Reading side chains at a nanobody interface with RimM

The target is RimM from Gammaproteobacteria, a factor that helps the small ribosomal subunit mature. The binder is a 119-residue nanobody.

Target sequence: MSMKGKETMSNEKIVVGKFGATYGIRGWLKVFSYTDNAESIFDYSPWYINQKGKWVEYKVESWKRHNKGMVAKLEDMDVREDAHLMTNFEIAIDPAVLPELSED

Starting nanobody: QVQLVESGGGLVQAGGSLRLSCAASGITISDYVIGWYRQAPGKERELVAGIIISLGVTYYADSVKGRFTISRDNAKNTVYLQMNSLKPEDTAVYYCAAREPRDLDSAYWGQGTQVTVSS

Modelled complex:
């Protein structure tokens, strides 16, 4: 395991949602959003997923509405058996990342 | 054109209070993750406080919890930092940043406002 060379400026992640059950066999998962506009959860990147007390960074490959909910596929998450392990895990963003300066 | 303009800095005695303002134009603050950062001479810029308006969430660095309060006024497109019980170690340039939610490593930054706390 390689240790990240960067540390965040905050020890807390901000939980914005959680995974539900798998959807289909190709690695899709139901997403429950805690945002006021539920689809806004997909406006944030990257995501951190709490795996047994350890936050692991993921990026969303794609998402879509399904019935009255939403489903998403994480990059490199291609089979249901691996996606199933993510069920009920919390989804967060990292507030402490020091963003790059912009001039406009 | 996006602009963030900080105001409210100055010189204050330890134990005193200041209120910083960050007035935004060219963006709507409710669409962004708005943060206050500070940088003291010879130190790295660090997070102080932030607000995610779409989630109704605020967050604080441990060093300022209980003393600083972030708030907003959407009608004025402005975010505030109320700083109470100020200490000399709070001396820094304070910057407002509007972080792009689709790329939280990227932000628009203000020019900064100096806060100096004398003992």
């Amino acid at each position: 395991m390689s240790m990240k060379g960067k540390e965040t400026m905050s020890n807390e992640k901000i939980v914005v949602g959680k995974f539900g059950a798998t959807y289909g066999i190709r690695g899709w998962l139901k997403v429950f959003s805690y945002t006021d506009n539920a689809e806004s959860i997909f406006d944030y990147s990257p995501w951190y997923i709490n795996q047994k007390g350890k936050w692991v960074e993921y990026k969303v490959e794609s998402w879509k509405r399904h019935n009255k909910g939403m489903v998403a596929k994480l990059e490199d998450m291609d089979v249901r058996e691996d996606a199933h392990l993510m069920t009920n895990f919390e989804i967060a963003i990292d507030p402490a990342v020091l963003p790059e300066l912009s001039e406009d | 054109q996006v602009q963030l303009v900080e105001s409210g800095g100055g010189l204050v005695q330890a134990g005193g209070s200041l209120r910083l303002s960050c007035a935004a134009s060219g963006i709507t603050i409710s669409d962004y993750v708005i943060g206050w950062y500070r940088q003291a001479p010879g130190k790295e810029r660090e997070l102080v406080a932030g607000i995610i308006i779409s989630l109704g969430v605020t967050y604080y660095a441990d060093s300022v919890k209980g003393r600083f309060t972030i708030s907003r006024d959407n009608a004025k497109n402005t975010v505030y930092l109320q700083m109470n019980s100020l200490k000399p170690e709070d001396t820094a340039v304070y910057y407002c940043a509007a972080r792009e939610p689709r790329d939280l490593d990227s932000a628009y930054w203000g020019q900064g406002t100096q806060v100096t706390v004398s003992s």

The site on RimM spans a short helix and its flanking loops (Thr35 to Pro46), strand residues such as Ile14 and Ile93, and the loop from Asp94 to Glu100. Numbering is sequential along each chain and follows no antibody scheme. All structures and outcomes here come from computer prediction, with no experiment behind them. Each design makes replacements in the binder and is compared with the parent sequence, the best one so far.

Design 1. Tyr59 in CDR2 rests on target Ile14 and Pro95, and Ala107 in CDR3 on target Pro99. What does Y59A + A107W do? Result: The pair is predicted to be deleterious, and no reliable pose emerges. Alanine may leave a hydrophobic patch uncovered, or tryptophan may crowd Pro99.

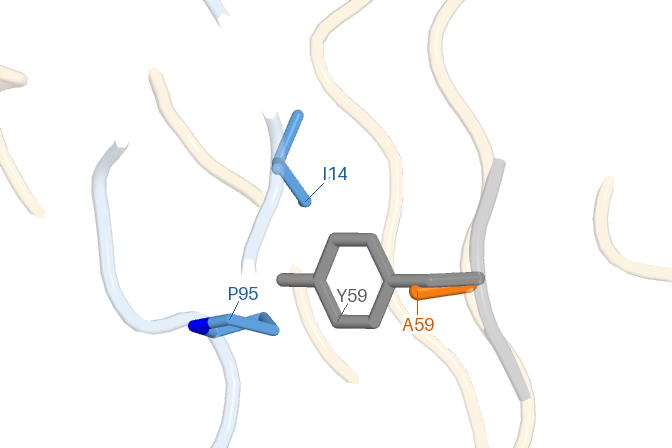
Y59A overlaid on the parent pose near target Ile14 and Pro95, with the old side chain gray, the new one orange and target residues blue. These views use one predicted model apiece and draw its polar contacts as dashes; some don't hold up in repeat predictions, and the text doesn't count them.

Design 2. Arg99 in CDR3 hydrogen-bonds to the backbone of target Asp94 and Pro95 and, like Ala107, touches target Pro99. How does R99K + A107Y fare? Result: Predicted affinity falls, and the binder's placement is uncertain. Lysine keeps the charge but lacks arginine's broad hydrogen-bonding group, which may matter, as may the bulk at 107.

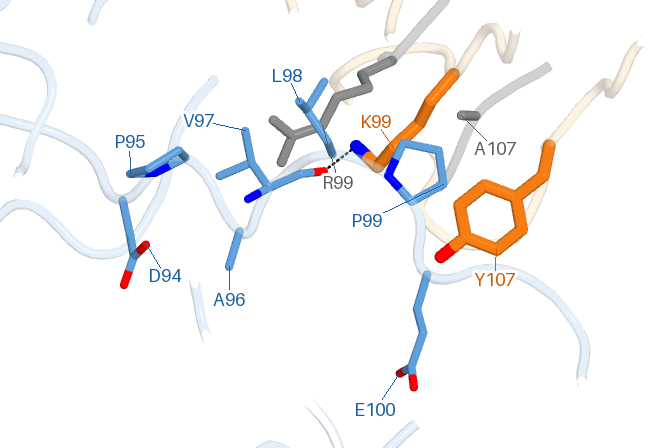
R99K + A107Y beside target residues Asp94 to Glu100.

Design 3. Leu104 in CDR3 lies against target Ser45 and Ile93, with a backbone hydrogen bond to Ser45. With Arg99 again holding the target's Asp94 loop, what follows from R99Y + L104H? Result: The modelled interface deteriorates, leaving no trustworthy pose. Rigid rings may reproduce neither arginine's reach nor leucine's fit.

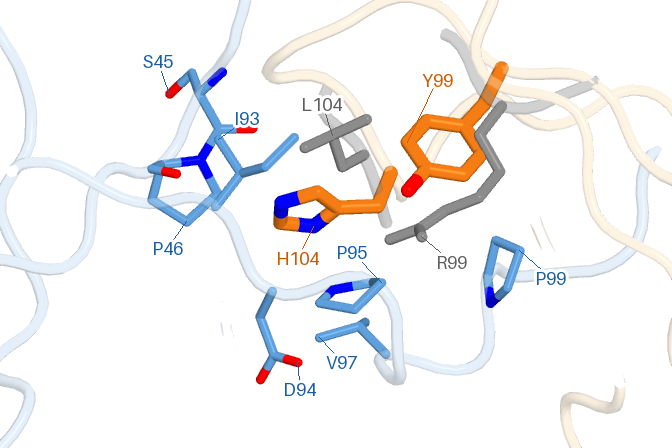
R99Y + L104H overlaid on the parent pose near target Ser45, Ile93, Asp94 and Pro95.

Design 4. Ile52 in CDR2 contacts target Tyr44, and Asp105 in CDR3 pairs its backbone with target Glu100. What is the effect of I52L + D105P? Result: It is predicted to weaken binding, and the new contacts cannot be read. Proline has no amide hydrogen and restricts the backbone, so it could disrupt that pairing; leucine's different branching could also contribute.

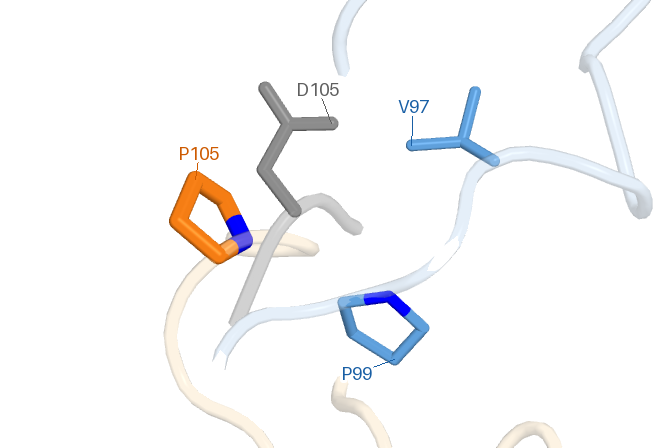
D105P overlaid on the parent pose near target Val97 and Pro99.

Design 5. Val33 in CDR1 only grazes target Tyr44, while Arg99 bonds to the target backbone at Asp94 and Pro95. What about V33I + R99F? Result: The predicted effect is negative, with no settled pose. Phenylalanine cannot make arginine's side-chain hydrogen bonds, a plausible cause, though the isoleucine is not tested alone.

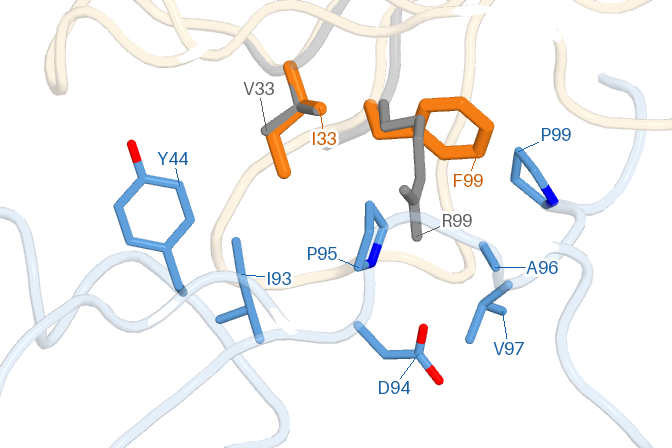
V33I + R99F overlaid on the parent pose near target Tyr44, Asp94 and Pro95.

Design 6. Ile52 sits on target Tyr44 and Ala107 on target Pro99. How does the interface respond to I52W + A107N? Result: Predicted affinity drops, and the arrangement is unresolved. Both side chains grow, and either may overfill its space.

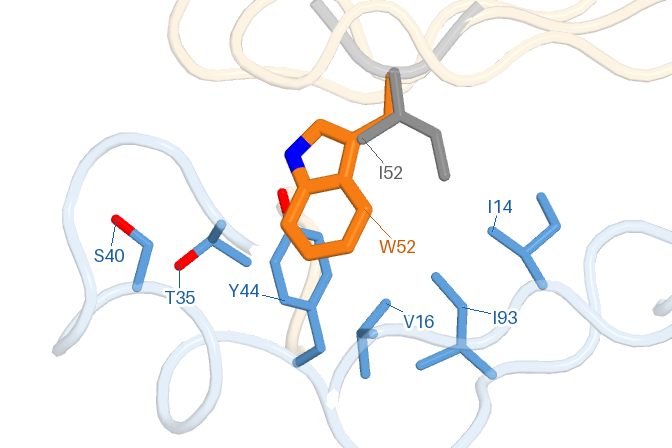
I52W overlaid on the parent pose near target Ile14, Thr35, Tyr44 and Ile93.

Design 7. Ser54 in CDR2 hydrogen-bonds to target Tyr44, and the backbone of Asp105 to target Glu100. What does S54D + D105N bring? Result: It is predicted to be beneficial and becomes the parent sequence. Both bonds persist. Binder Glu100 gains a hydrogen bond to target Ser102, and Ala107 pairs its backbone with target Glu100 and Ser102. Binder Arg45 loses target Leu101, and Trp109 loses its bond to target Glu100. Removing a negative charge near that glutamate may help, but the credit cannot be divided between the replacements.

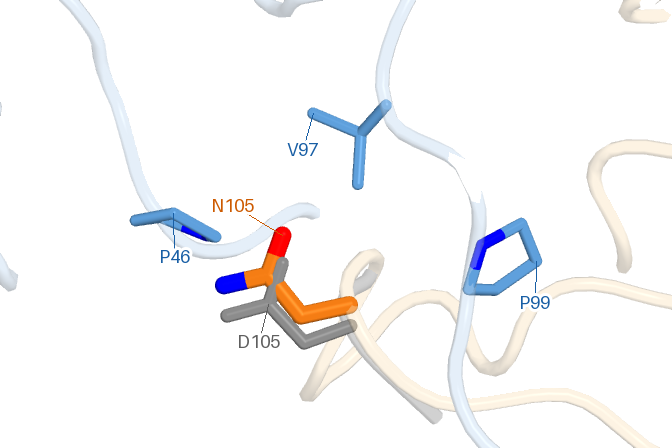
D105N near target Pro46, Val97 and Pro99.

Design 8. Leu104 now touches target Tyr44 as well as Ser45 and Ile93, and Arg99 keeps its bonds to target Asp94 and Pro95. How does R99Q + L104I compare? Result: The pair is predicted to weaken binding and gives no dependable pose. Glutamine is shorter and uncharged, while isoleucine branches closer to the backbone; either could spoil the fit.

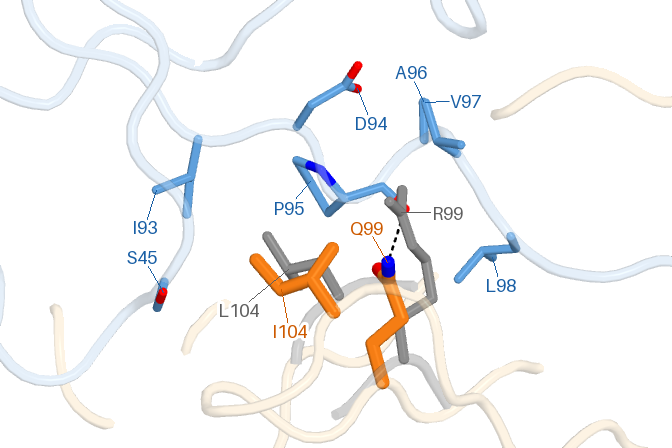
R99Q + L104I near target Ser45, Ile93, Asp94 and Pro95.

Design 9. Leu104 covers target Tyr44, Ser45 and Ile93, and Asn105 pairs with the backbone of target Glu100. What happens with L104K + N105D? Result: Predicted affinity falls sharply, and the binder is not reliably placed. Lysine brings charge to a largely nonpolar contact, and aspartate restores a possible repulsion from Glu100.

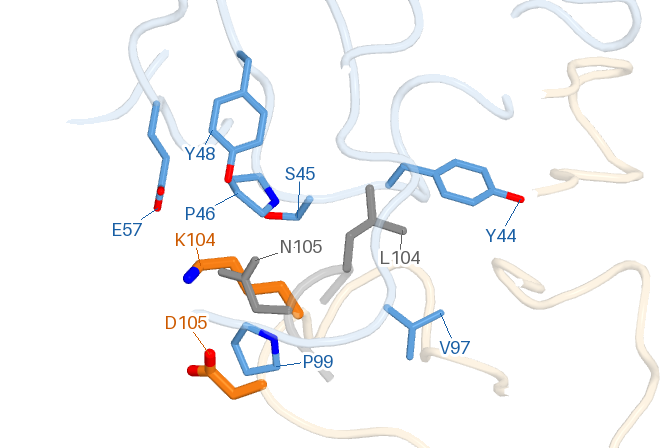
L104K + N105D near target Tyr44, Ser45, Pro46 and Pro99.

Design 10. In this parent, Tyr59 touches target Thr8, Ser10, Ile14 and Pro95, and Tyr108 in CDR3 touches target Ser102. What does Y59F + Y108I do? Result: The modelled interface deteriorates greatly, with no clear pose. Position 59 loses only a hydroxyl and 108 loses its ring, but the parent's contacts do not explain so large an effect.

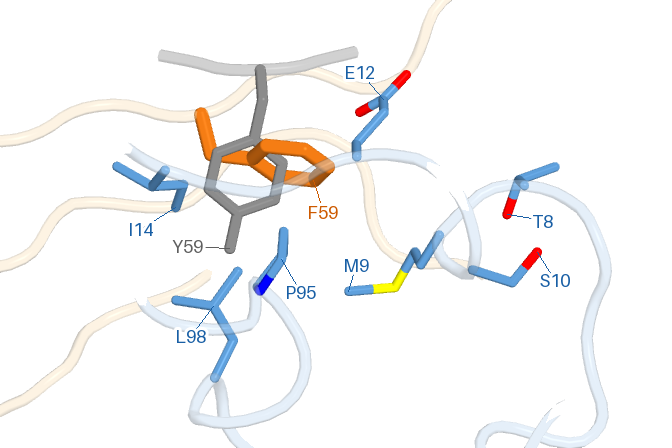
Y59F near target Thr8, Ser10, Ile14 and Pro95.

Design 11. Ile52 contacts target Tyr44, and Thr58 in CDR2 makes backbone hydrogen bonds with target Lys6 and Thr8. How does I52P + T58S fare? Result: It is predicted to be strongly deleterious, and the pose is uncertain. Serine can in principle make the same backbone bonds, so proline distorting CDR2 is the likelier, though unproven, cause.

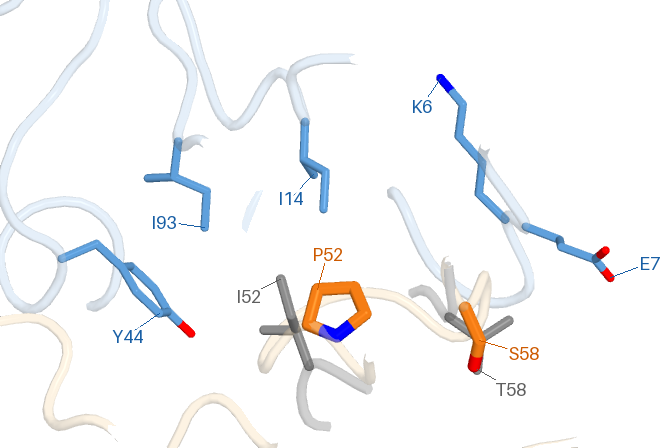
I52P + T58S overlaid on the parent pose near target Lys6, Ile14 and Tyr44.

Design 12. Tyr59 reaches target Ile14, Pro95 and the N-terminal segment, while Leu104 lies on target Tyr44, Ser45 and Ile93. What follows from Y59S + L104R? Result: The predicted effect is strongly negative, without a credible pose. One hydrophobic contact shrinks and another becomes charged, which may undermine both.

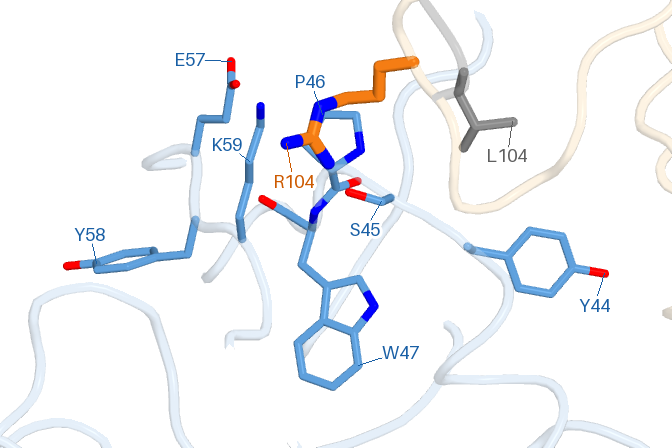
L104R overlaid on the parent pose near target Tyr44, Ser45 and Pro46.

Design 13. In CDR3, Asp103 just brushes target Ser45, and Ser106 has only marginal contact with target Pro99 and Glu100. What is the effect of D103I + S106D? Result: Predicted affinity falls steeply, and no placement is convincing. Such light contacts explain little. Asp106 may repel the target's Glu100, or Asp103 may help shape the loop.

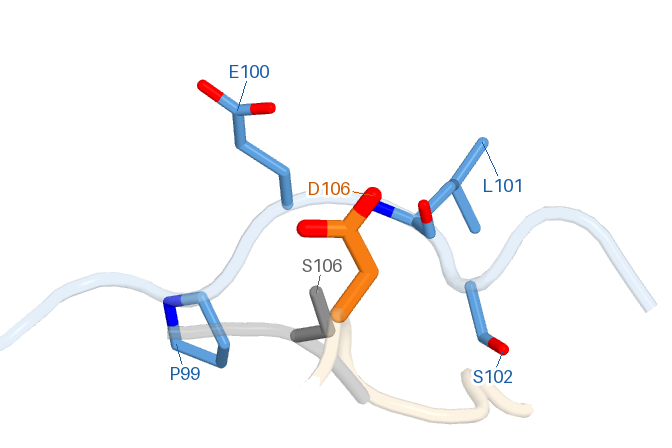
S106D overlaid on the parent pose near target Pro99 to Ser102.

Design 14. Asp103 is at the edge of target Ser45, and Asn105 pairs with the backbone of target Glu100. What about D103L + N105K? Result: It is predicted to weaken binding greatly, and the contacts are unresolved. Lysine might be expected to suit the nearby glutamate, but any such gain is hidden. Losing Asp103, as in design 13, is a possible shared cause.

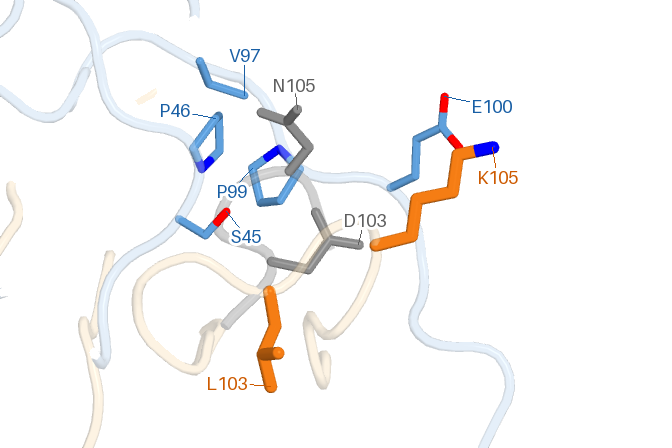
D103L + N105K overlaid on the parent pose near target Ser45, Pro99 and Glu100.

Design 15. Asp54 hydrogen-bonds to target Tyr44, and Arg102 in CDR3 forms a salt bridge with target Asp43. How does D54S + R102D compare? Result: The modelled interface deteriorates markedly and has no reliable pose. Serine made the Tyr44 bond in the starting design, so suspicion falls mainly on 102, where attraction to Asp43 would turn into repulsion.

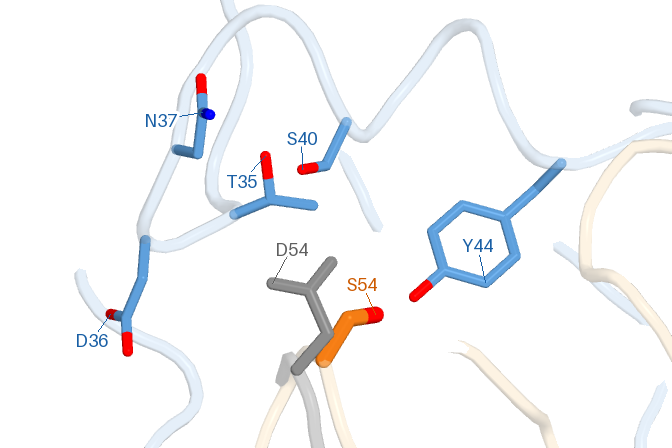
D54S overlaid on the parent pose near target Asn37, Ser40 and Tyr44.

Design 16. Thr58 pairs its backbone with target Lys6 and Thr8, and Asn105 with target Glu100. What does T58N + N105Y do? Result: Predicted affinity rises greatly, and this becomes the parent sequence. The pose shifts. Both positions give up those backbone bonds: Asn58 only grazes target Ile14, while Tyr105 lies across target Leu98, Pro99 and Glu100. Binder Val33 and Leu47 gain target Pro95, Tyr37 moves from target Leu98 and Pro99 to Val97, and Arg45 leaves Leu98. An aromatic ring plausibly suits this leucine and proline surface, although Asn58 may also encourage the shift.

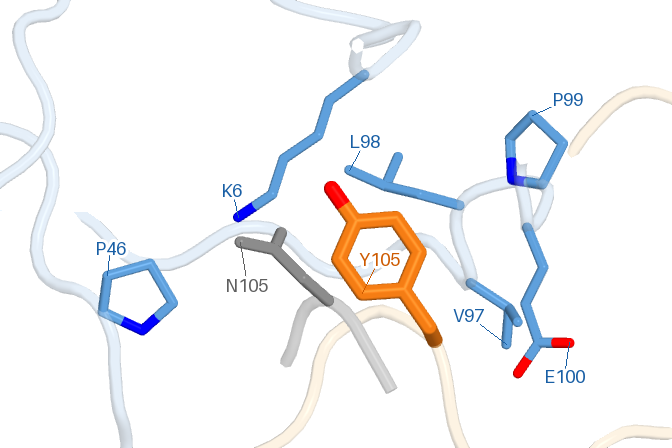
N105Y near target Leu98, Pro99 and Glu100.

Design 17. Pro101 in CDR3 rests on target Tyr44 and shares a backbone hydrogen bond with target Ser45, while Ala107 now contacts target Val97. What follows from P101Y + A107H? Result: The pair is predicted to be strongly deleterious, with the binder's position in doubt. Losing proline may loosen the loop, and histidine may be too large at 107.

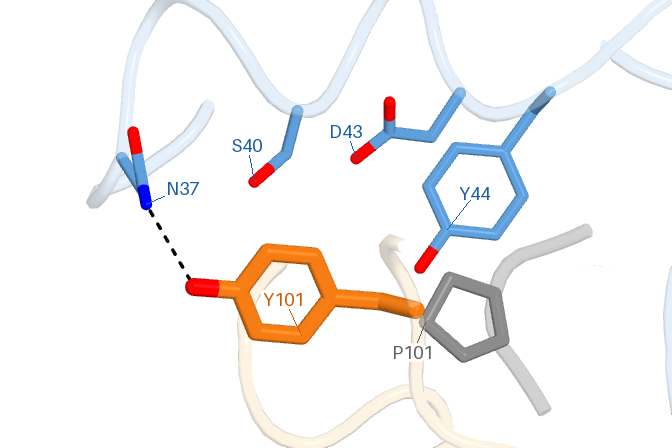
P101Y near target Asn37, Ser40, Asp43 and Tyr44.

Design 18. Tyr59 now hydrogen-bonds to target Glu12 and covers Ile14 and Pro95, and Arg102 bonds to the backbone of target Phe42 and Asp43. How does Y59K + R102N fare? Result: The predicted effect is strongly negative, and no firm pose appears. Lysine could pair with Glu12 but lacks the ring, and asparagine may be too short to replace arginine.

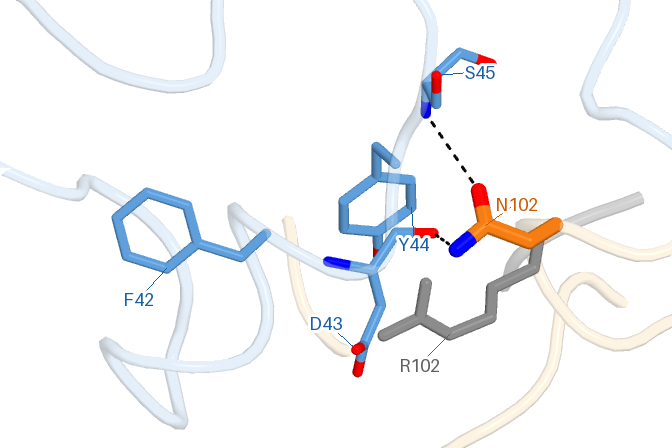
R102N near target Phe42, Asp43, Tyr44 and Ser45.

The best overall is design 16, which differs from the start by S54D + T58N + D105Y. It is predicted to bind far more strongly than the starting nanobody, though its modelled interface is only moderately confident.

Final nanobody: QVQLVESGGGLVQAGGSLRLSCAASGITISDYVIGWYRQAPGKERELVAGIIIDLGVNYYADSVKGRFTISRDNAKNTVYLQMNSLKPEDTAVYYCAAREPRDLYSAYWGQGTQVTVSS

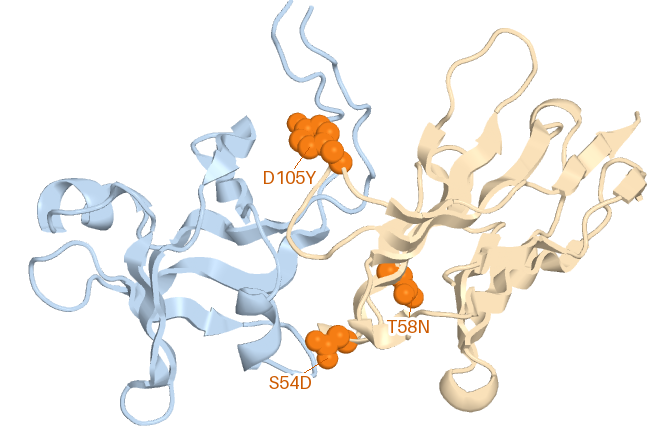
The final complex, with the target pale blue, the binder pale orange and the side chains that differ from the start as orange spheres.

What does this target want? Because every design changes two positions, the preferences are inferences. The predictions favor nonpolar cover for the target's Pro95 to Pro99 stretch: tyrosine at binder position 105, a small alanine at 107, and framework Tyr37, Leu47 and Trp109. Leucine at 104, which ends up against target Pro46 and Leu98, and tyrosine at 59, over target Ile14 and Pro95, extend that cover.

Around target Tyr44, they favor binder Val33, Ile52, Leu55 and Pro101. Asp54 hydrogen-bonds to target Asn37 and Ser40 in the final pose, although it sits close to the like charge of Asp43. Arginines at 99 and 102 supply long side chains that bond to the target backbone, at Asp94 and Ala96 and at Phe42 and Asp43, respectively.

The predictions disfavor designs that replace either arginine, enlarge Ala107, put charge at 104, introduce proline at 52 or 105, or make Asp103 hydrophobic. Even pairs containing conservative replacements at 52, 59, 99 or 104 lower predicted affinity, so shape appears to matter here as well as chemical class.